The target is the NadR/Ttd14 AAA domain-containing protein from Bacteroidota, possibly a single domain of it.

Target sequence: MMKKVVLTGPESSGKTVLAEKLAKHYQTVWVPEYAREYCKKHGNVDLTPMDFAHIAGGQLLLEDQMAKKANGLLICDTDLISTEVWADYFLDECPKWIMETNRTRYYDLFLLLAPDIPWIDDGIRNFNHIREEHFEKLRDGLKKRGVPFEIISGDFGERFQRAVKIIDWMLR

Starting minibinder sequence: MTKVEKILDLYEKYILGDDDDDDDEIDDDEKKMIIEYAEKILNNDLDVFSLTREELYIAKKVKRAIDKVENQ

Backbone model:
Amino acid sequence: MMKKVVLTGPESSGKTVLAEKLAKHYQTVWVPEYAREYCKKHGNVDLTPMDFAHIAGGQLLLEDQMAKKANGLLICDTDLISTEVWADYFLDECPKWIMETNRTRYYDLFLLLAPDIPWIDDGIRNFNHIREEHFEKLRDGLKKRGVPFEIISGDFGERFQRAVKIIDWMLR
Amino acid sequence: MTKVEKILDLYEKYILGDDDDDDDEIDDDEKKMIIEYAEKILNNDLDVFSLTREELYIAKKVKRAIDKVENQ
């Protein structure tokens, strides 16, 4: 049946570049990160629980929309575990339905990208100073959920080749 | 009962008043919006990036109701 692979990781970890390359390689589609557009339109300062609910909702709408277009494999640029990690970090709380979704929503594999690619200022968000801490929180979140994940590091080419190797093994 | 009617029923039972929005009732205009978003989501016609914050508020709640229908 269709398989879902999530790319997660801190800012400037290369998730979007890798997601697009993997989707092209497997002749399928990828799900962009909704939070980027949301924060571009509404800012990323003093976000409320409702902002995180909006971000989560948009991400799920996109994911389900792209899943209907996927060719046996869906590449997701982030998921709601990341949204929950950010909500806990900034608010010390998270909307209950996001947490419940994270307990029940199934993904076949997570690829957690390490922050060993230089940070790039995108003019929208500047979280360079906490990239390592964010990576640790994402890793802990994946561990607590008991989801299967692999850590991806190295340059862009090494990350691509490693991701392809892992996904090919999953698909066999 | 149609799939859209089931979606509206579960929206009223489980989604309305969830989160911090204390809504206790939906009027006819809101029902029309819920039905419209349900049809767009089911037909894969929704332009997610074009939604305003107010539209996303409703669309995400409709999405949650759709998920409840599909889990029954």

All structures and binding outcomes here are computational predictions rather than measurements.

Binding with R53I and L56S is predicted to worsen sharply. In the starting binder's third helix, Arg53 hydrogen-bonds to target His42 and packs against His42 and His54, while Leu56 rests on target Tyr34 and His54. The mutant cannot be placed on the target with confidence. Shortening both side chains may leave this aromatic patch poorly covered, but their effects cannot be separated.

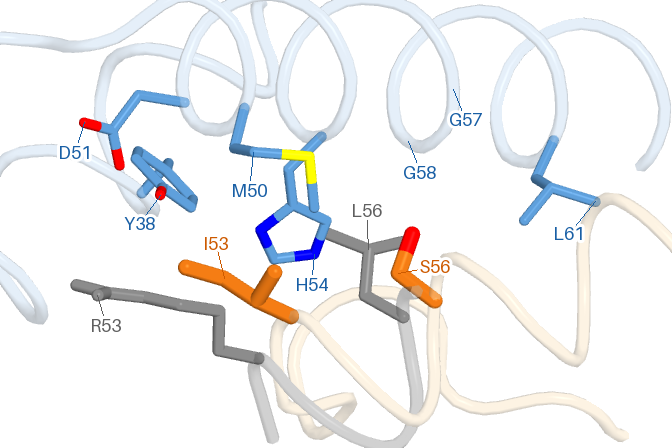
R53I and L56S near target Tyr38, Asp51 and His54, with old side chains in gray, new ones in orange and target residues in blue. The close-ups each come from a single predicted structure, whose polar contacts are dashed; a bond that most other predictions lack is treated as absent in the text.

The A59I mutant is predicted to engage the target more strongly than the parent sequence. Ala59, in the binder's third helix, only grazes target Leu61, whereas isoleucine packs against it. The larger hydrophobic side chain probably fills spare room, outweighing the lost contact between binder Lys60 and target Gly57. A59I is carried forward.

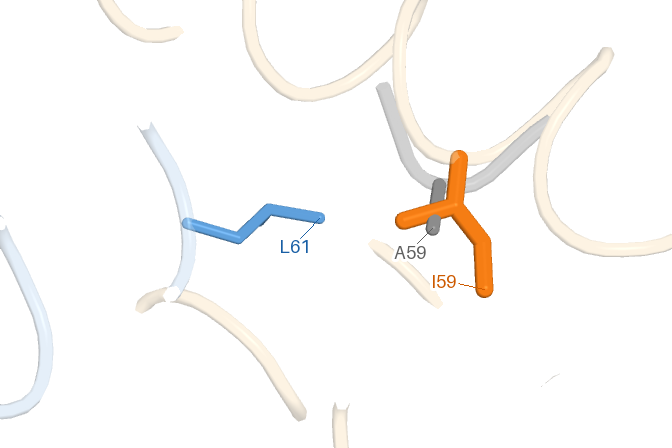
A59I beside target Leu61.

The computed effect of D19L is reduced engagement relative to the parent sequence. Asp19, in an acidic binder loop, lies against target Met50, but leucine makes no lasting contact. Although leucine suits methionine chemically, it may favor a different loop conformation.

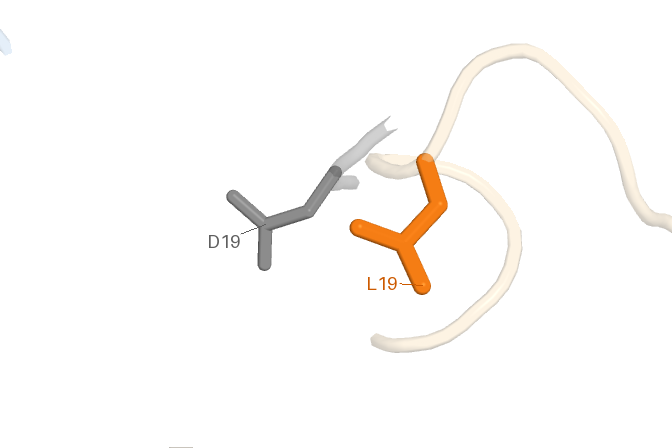
D19L, with the old binder laid onto the new pose and no target residue close enough to draw.

Against the parent sequence, R53D is predicted to give a much poorer binder. In this parent, Arg53 hydrogen-bonds to target Tyr38, forms a salt bridge with Asp51 and packs against His42 and His54. The short, acidic aspartate reaches only His42, with which it hydrogen-bonds, and binder Leu56 loses target Tyr38. Reduced coverage of this patch may account for the drop in this background.

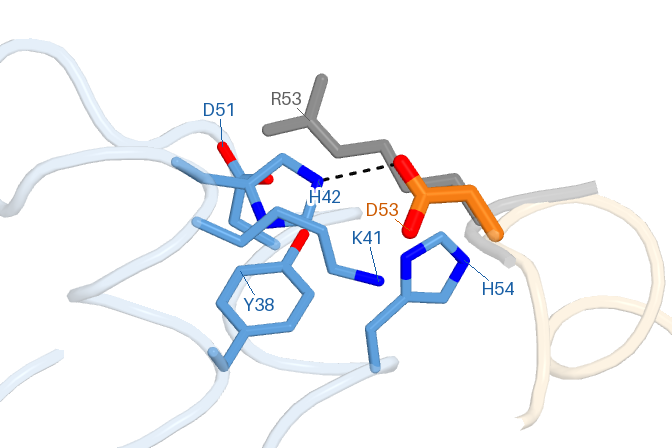
R53D with target Tyr38, His42, Asp51 and His54.

R53P appears, in the prediction, to hurt binding severely. Proline still touches target His42 and His54 but offers neither the hydrogen bond to Tyr38 nor the salt bridge to Asp51. Binder Ile41, Leu42 and Leu56 also lose contacts with target Leu61, Lys68 and Tyr38, respectively. Such scattered losses suggest that proline's constrained backbone disturbs how the third helix, and with it the binder, is seated.

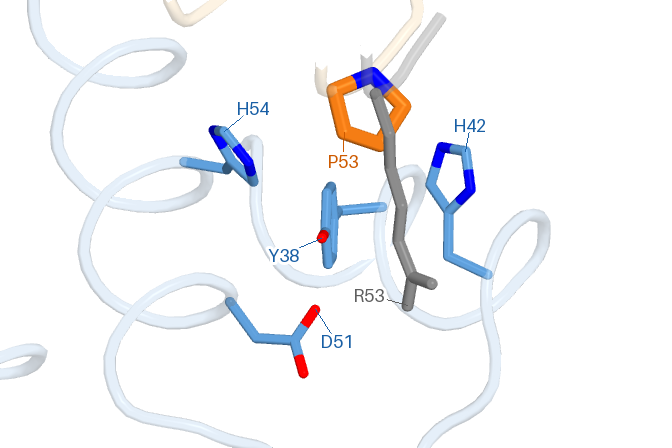
R53P with target Tyr38, His42, Asp51 and His54.

Between F49H and the parent sequence, the predicted advantage goes to the parent. Phe49, in the loop preceding the binder's third helix, packs against target Pro32, Tyr34, Glu37 and Leu62, and its backbone hydrogen-bonds to Lys41. Histidine gives up Pro32 and Tyr34 while keeping the rest. Its smaller, more polar ring seems a poorer fit for this largely hydrophobic site.

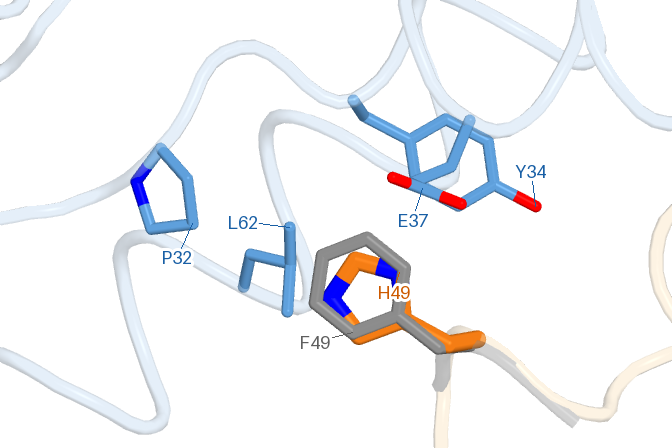
F49H among target Pro32, Tyr34, Glu37 and Leu62.

Binding with D19N is expected to worsen. Asparagine is close to aspartate in shape, yet it too loses target Met50, and a new hydrogen bond from the backbone of binder Leu51 to target Lys41 does not compensate. Both replacements at position 19 remove a negative charge, which may matter to the loop, though the contacts do not show how.

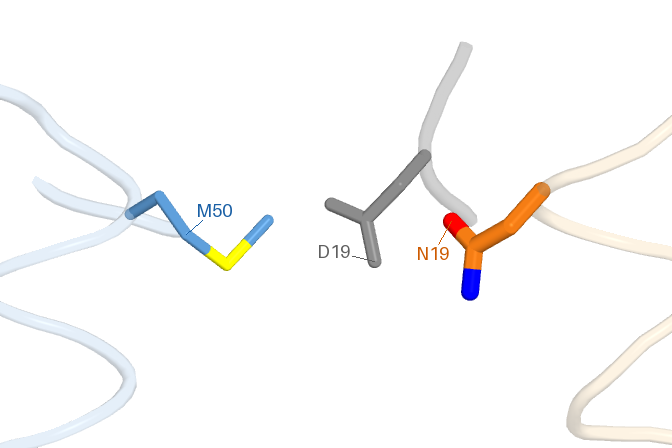
D19N near target Met50.

The mutant carrying L51G and K60Y is predicted to engage the target far less strongly than the parent sequence. Tyr60 keeps the lysine's contacts with target Ala53 and His54 and adds Trp97. Gly51 replaces a loop leucine that just brushes target Lys41 and Leu61, and its backbone hydrogen-bonds to Lys41. Nearby, binder Asn44 loses a hydrogen bond to target Gln65, binder Leu46 leaves target Leu61, and binder Val48 trades packing on target Gly58 for a hydrogen bond to Tyr34. Either glycine's flexibility or tyrosine's bulk could be displacing the loop.

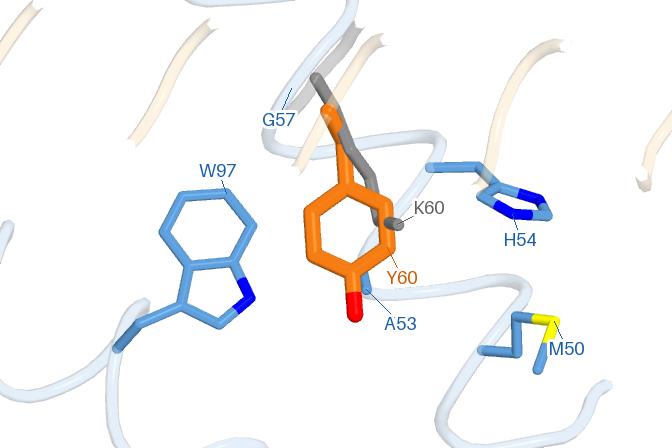
K60Y with target Ala53, His54, Gly57 and Trp97.

The modelled effect of K63L is greatly reduced engagement. Lys63, in the binder's third helix, lies across target Leu60, Leu61 and Asp64 and forms a salt bridge with Asp64. Leucine avoids the like charge of target Arg105 but retains only Leu61. Binder Phe49 and Ile59 lose target Pro32 and Leu61, respectively, and small gains at binder Arg53 and Lys60 do not make up for this. The site appears to need both reach and a polar partner for Asp64.

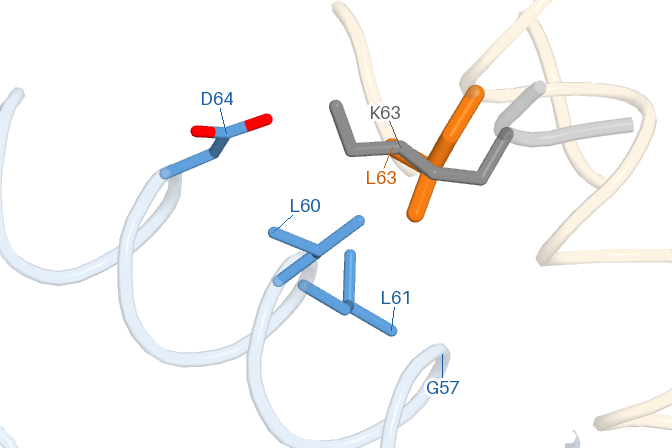
K63L with target Leu60, Leu61 and Asp64.

Against the parent sequence, D18E with K60T is predicted to give a better binder. Binder loop position 18 has no stable target contact as either acid. At position 60, lysine's contacts with target Ala53 and His54 give way to threonine's with Gly57 and Trp97. A compact side chain may fit well over the surface that glycine leaves open, although neither substitution is tested alone. Both join A59I in the parent sequence.

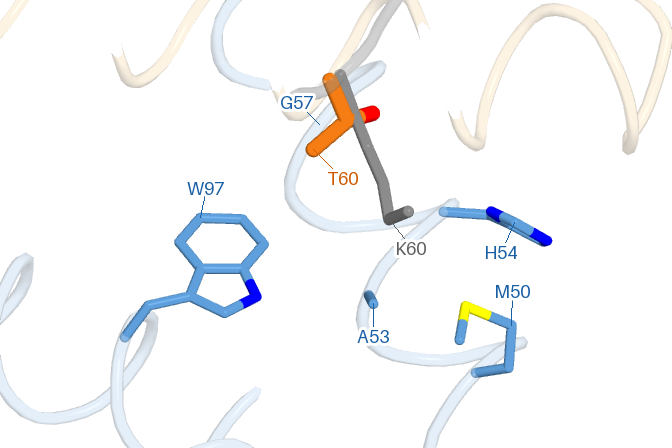
K60T with target Ala53, His54, Gly57 and Trp97.

R64M seems to hurt computed binding. Arginine and methionine at this third-helix position both pack against target Trp97, but only arginine can offer the ring a cation–π interaction, a possible reason for the difference. Binder Lys63 also loses packing against target Asp64, and binder Arg53 exchanges its hydrogen bond to target Tyr38 for simple packing.

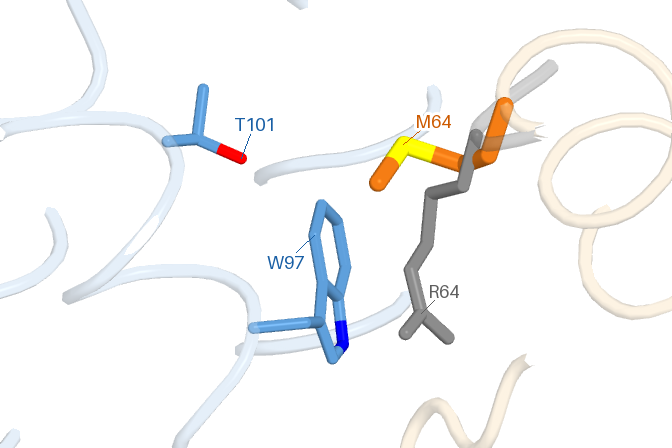
R64M beside target Trp97 and Thr101.

For I26V with F49Y versus the parent sequence, the prediction is roughly a tie. Binder loop position 26 has no sustained target contact before or after. Tyr49 keeps target Tyr34, Glu37 and Leu62 but loses Pro32 and the backbone hydrogen bond to Lys41, while binder Leu56 loses target Tyr34. Comparison with F49H suggests that a six-membered ring against Tyr34 matters more than the Pro32 contact.

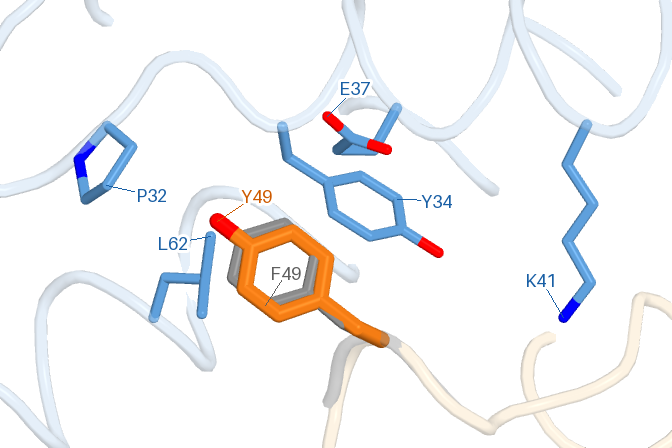
F49Y among target Pro32, Tyr34, Glu37, Lys41 and Leu62.

Binding with R53D, now in the parent sequence containing Glu18 and Thr60, is predicted to hold. Aspartate again forfeits target Tyr38 and Asp51 and hydrogen-bonds to His42, but this time it packs against His54. Binder Leu46, Val48 and Leu56 lose target Leu61, Gly58 and Tyr38, respectively. The contacts do not readily explain why the earlier penalty disappears, but the arginine's salt bridge is evidently dispensable in this background.

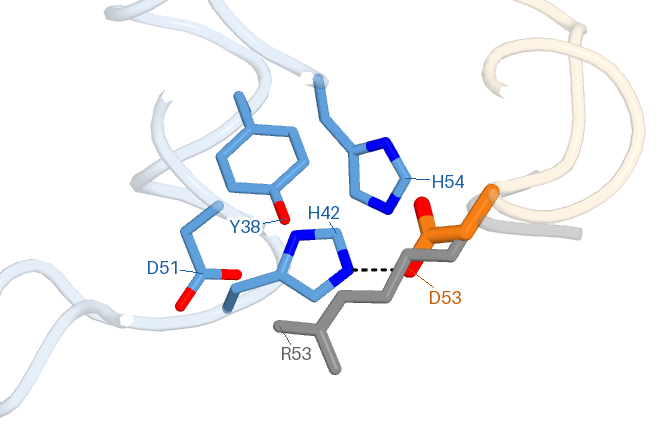
R53D with target Tyr38, His42, Asp51 and His54.

The mutant combining F49Y and R53D is expected to engage the target about as strongly as the parent sequence. Tyr49 again holds target Tyr34, Glu37 and Leu62 without Pro32 or Lys41, and Asp53 holds His42 and His54 without Tyr38 or Asp51. Binder Val48 and Leu56 lose some packing, while binder Asp67 moves away from the like charge of target Asp64. The two substitutions remain tolerated together.

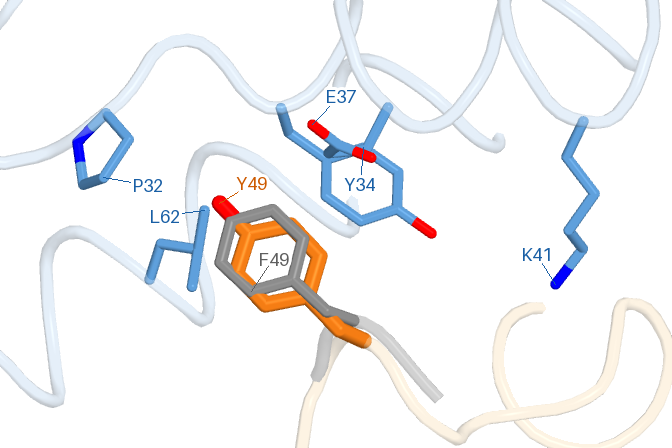
F49Y with target Pro32, Tyr34, Glu37, Lys41 and Leu62.

The predicted effect of I41M with I59W is a large fall in engagement. Met41, in the binder's second helix, preserves isoleucine's packing on target Leu61 and its backbone hydrogen bond to Lys68. Trp59, however, only skims Leu61, and binder Arg53 loses its hydrogen bond to target Tyr38. Tryptophan may be too bulky for the space isoleucine fills, though a contribution from I41M cannot be excluded.

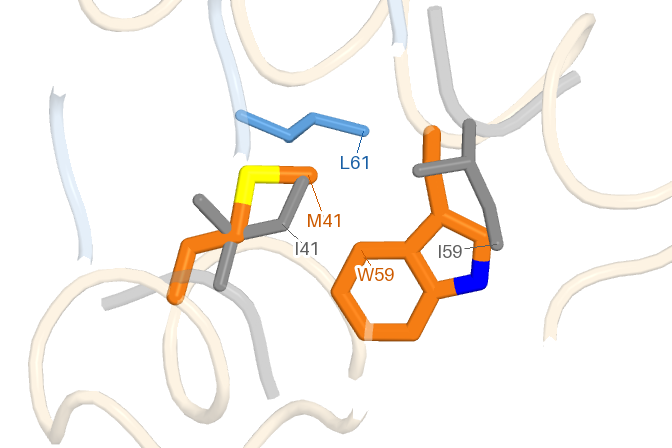
I41M and I59W around target Leu61.

Against the parent sequence, D19L with I59A is computed to give a poorer binder. Leu19 loses what is now a marginal contact with target Met50, and Ala59 scarcely reaches target Leu61. Binder Arg53 and Leu56 also lose interactions with target Tyr38, and binder Val48 with Gly58, although binder Tyr57 gains target His54. The result agrees with the earlier single substitutions, which favor aspartate at 19 and isoleucine at 59.

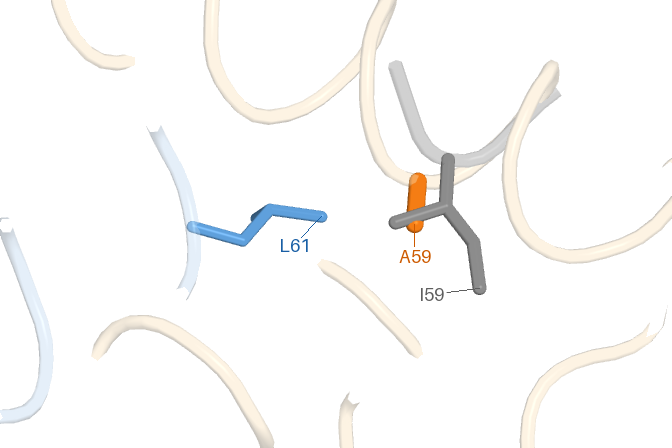
I59A beside target Leu61.

L10A seems neutral for predicted binding. Position 10 lies in the binder's first helix, and neither leucine nor alanine makes a persistent target contact, which probably explains the tolerance.

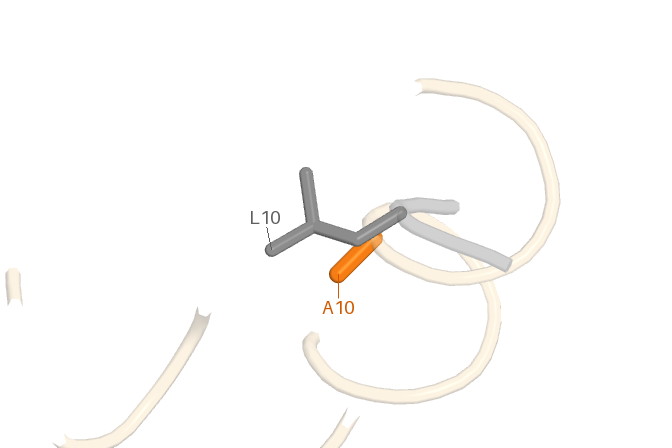
L10A, with no target residue near enough to draw.

For S50L with K63W versus the parent sequence, neither has a clear predicted advantage. Binder loop position 50 only brushes target Lys41 as serine or leucine. Trp63 keeps lysine's packing on target Leu60, Leu61 and Asp64, replaces the salt bridge with a hydrogen bond to Asp64, and brings no positive charge near Arg105. Binder Leu46 loses target Leu61, while binder Arg53 gains a hydrogen bond to target His42. Set beside K63L, this suggests that reach and a hydrogen-bond donor can stand in for charge.

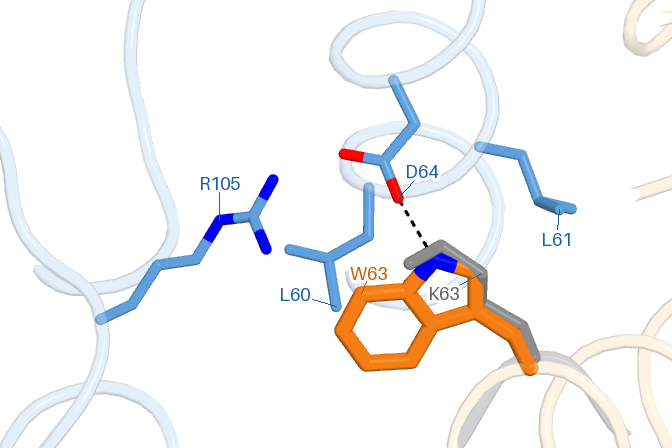
K63W with target Leu60, Leu61, Asp64 and Arg105.

The best design carries D18E, A59I and K60T. It has a confidently modelled interface and is predicted to bind better than the starting minibinder.

Final sequence: MTKVEKILDLYEKYILGEDDDDDDEIDDDEKKMIIEYAEKILNNDLDVFSLTREELYIITKVKRAIDKVENQ

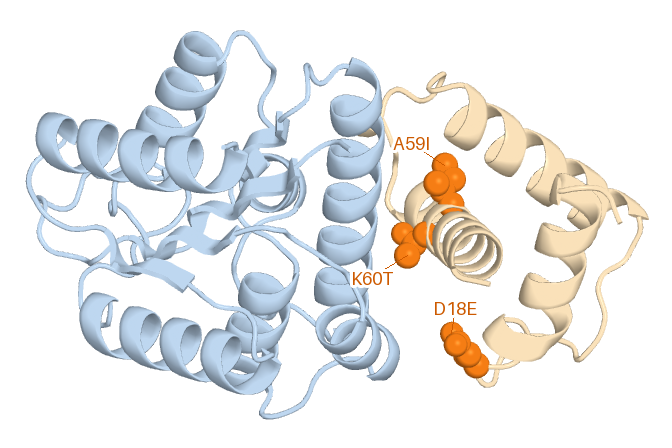
The final complex, with the target in pale blue, the binder in pale orange and side chains that differ from the start as orange spheres.

The predictions favor a binder that covers the target's helical surface around Leu61 and Tyr34 with well-fitted hydrophobic side chains. Binder Ile41, Leu46, Val48 and Ile59 converge on target Leu61, with isoleucine preferred to alanine at 59. Binder position 49 suits phenylalanine or tyrosine against target Tyr34 and Leu62, and binder Leu56 covers target Tyr34, Tyr38 and His54. Hydrogen bonds from binder residues 41 to 46 secure target Gln65 and Lys68.

Along the binder's third helix, the favored choices are a long side chain at 63 that donates a hydrogen bond to target Asp64, arginine at 64 against target Trp97, and threonine at 60, whose benefit is seen only alongside Glu18. Arginine is the most dependable residue at 53, since aspartate is tolerated in only one of two backgrounds. Aspartate is best retained at binder position 19. The predictions disfavor proline at 53, histidine at 49, leucine at 63 and methionine at 64, as well as the pairs R53I with L56S, L51G with K60Y, and I41M with I59W.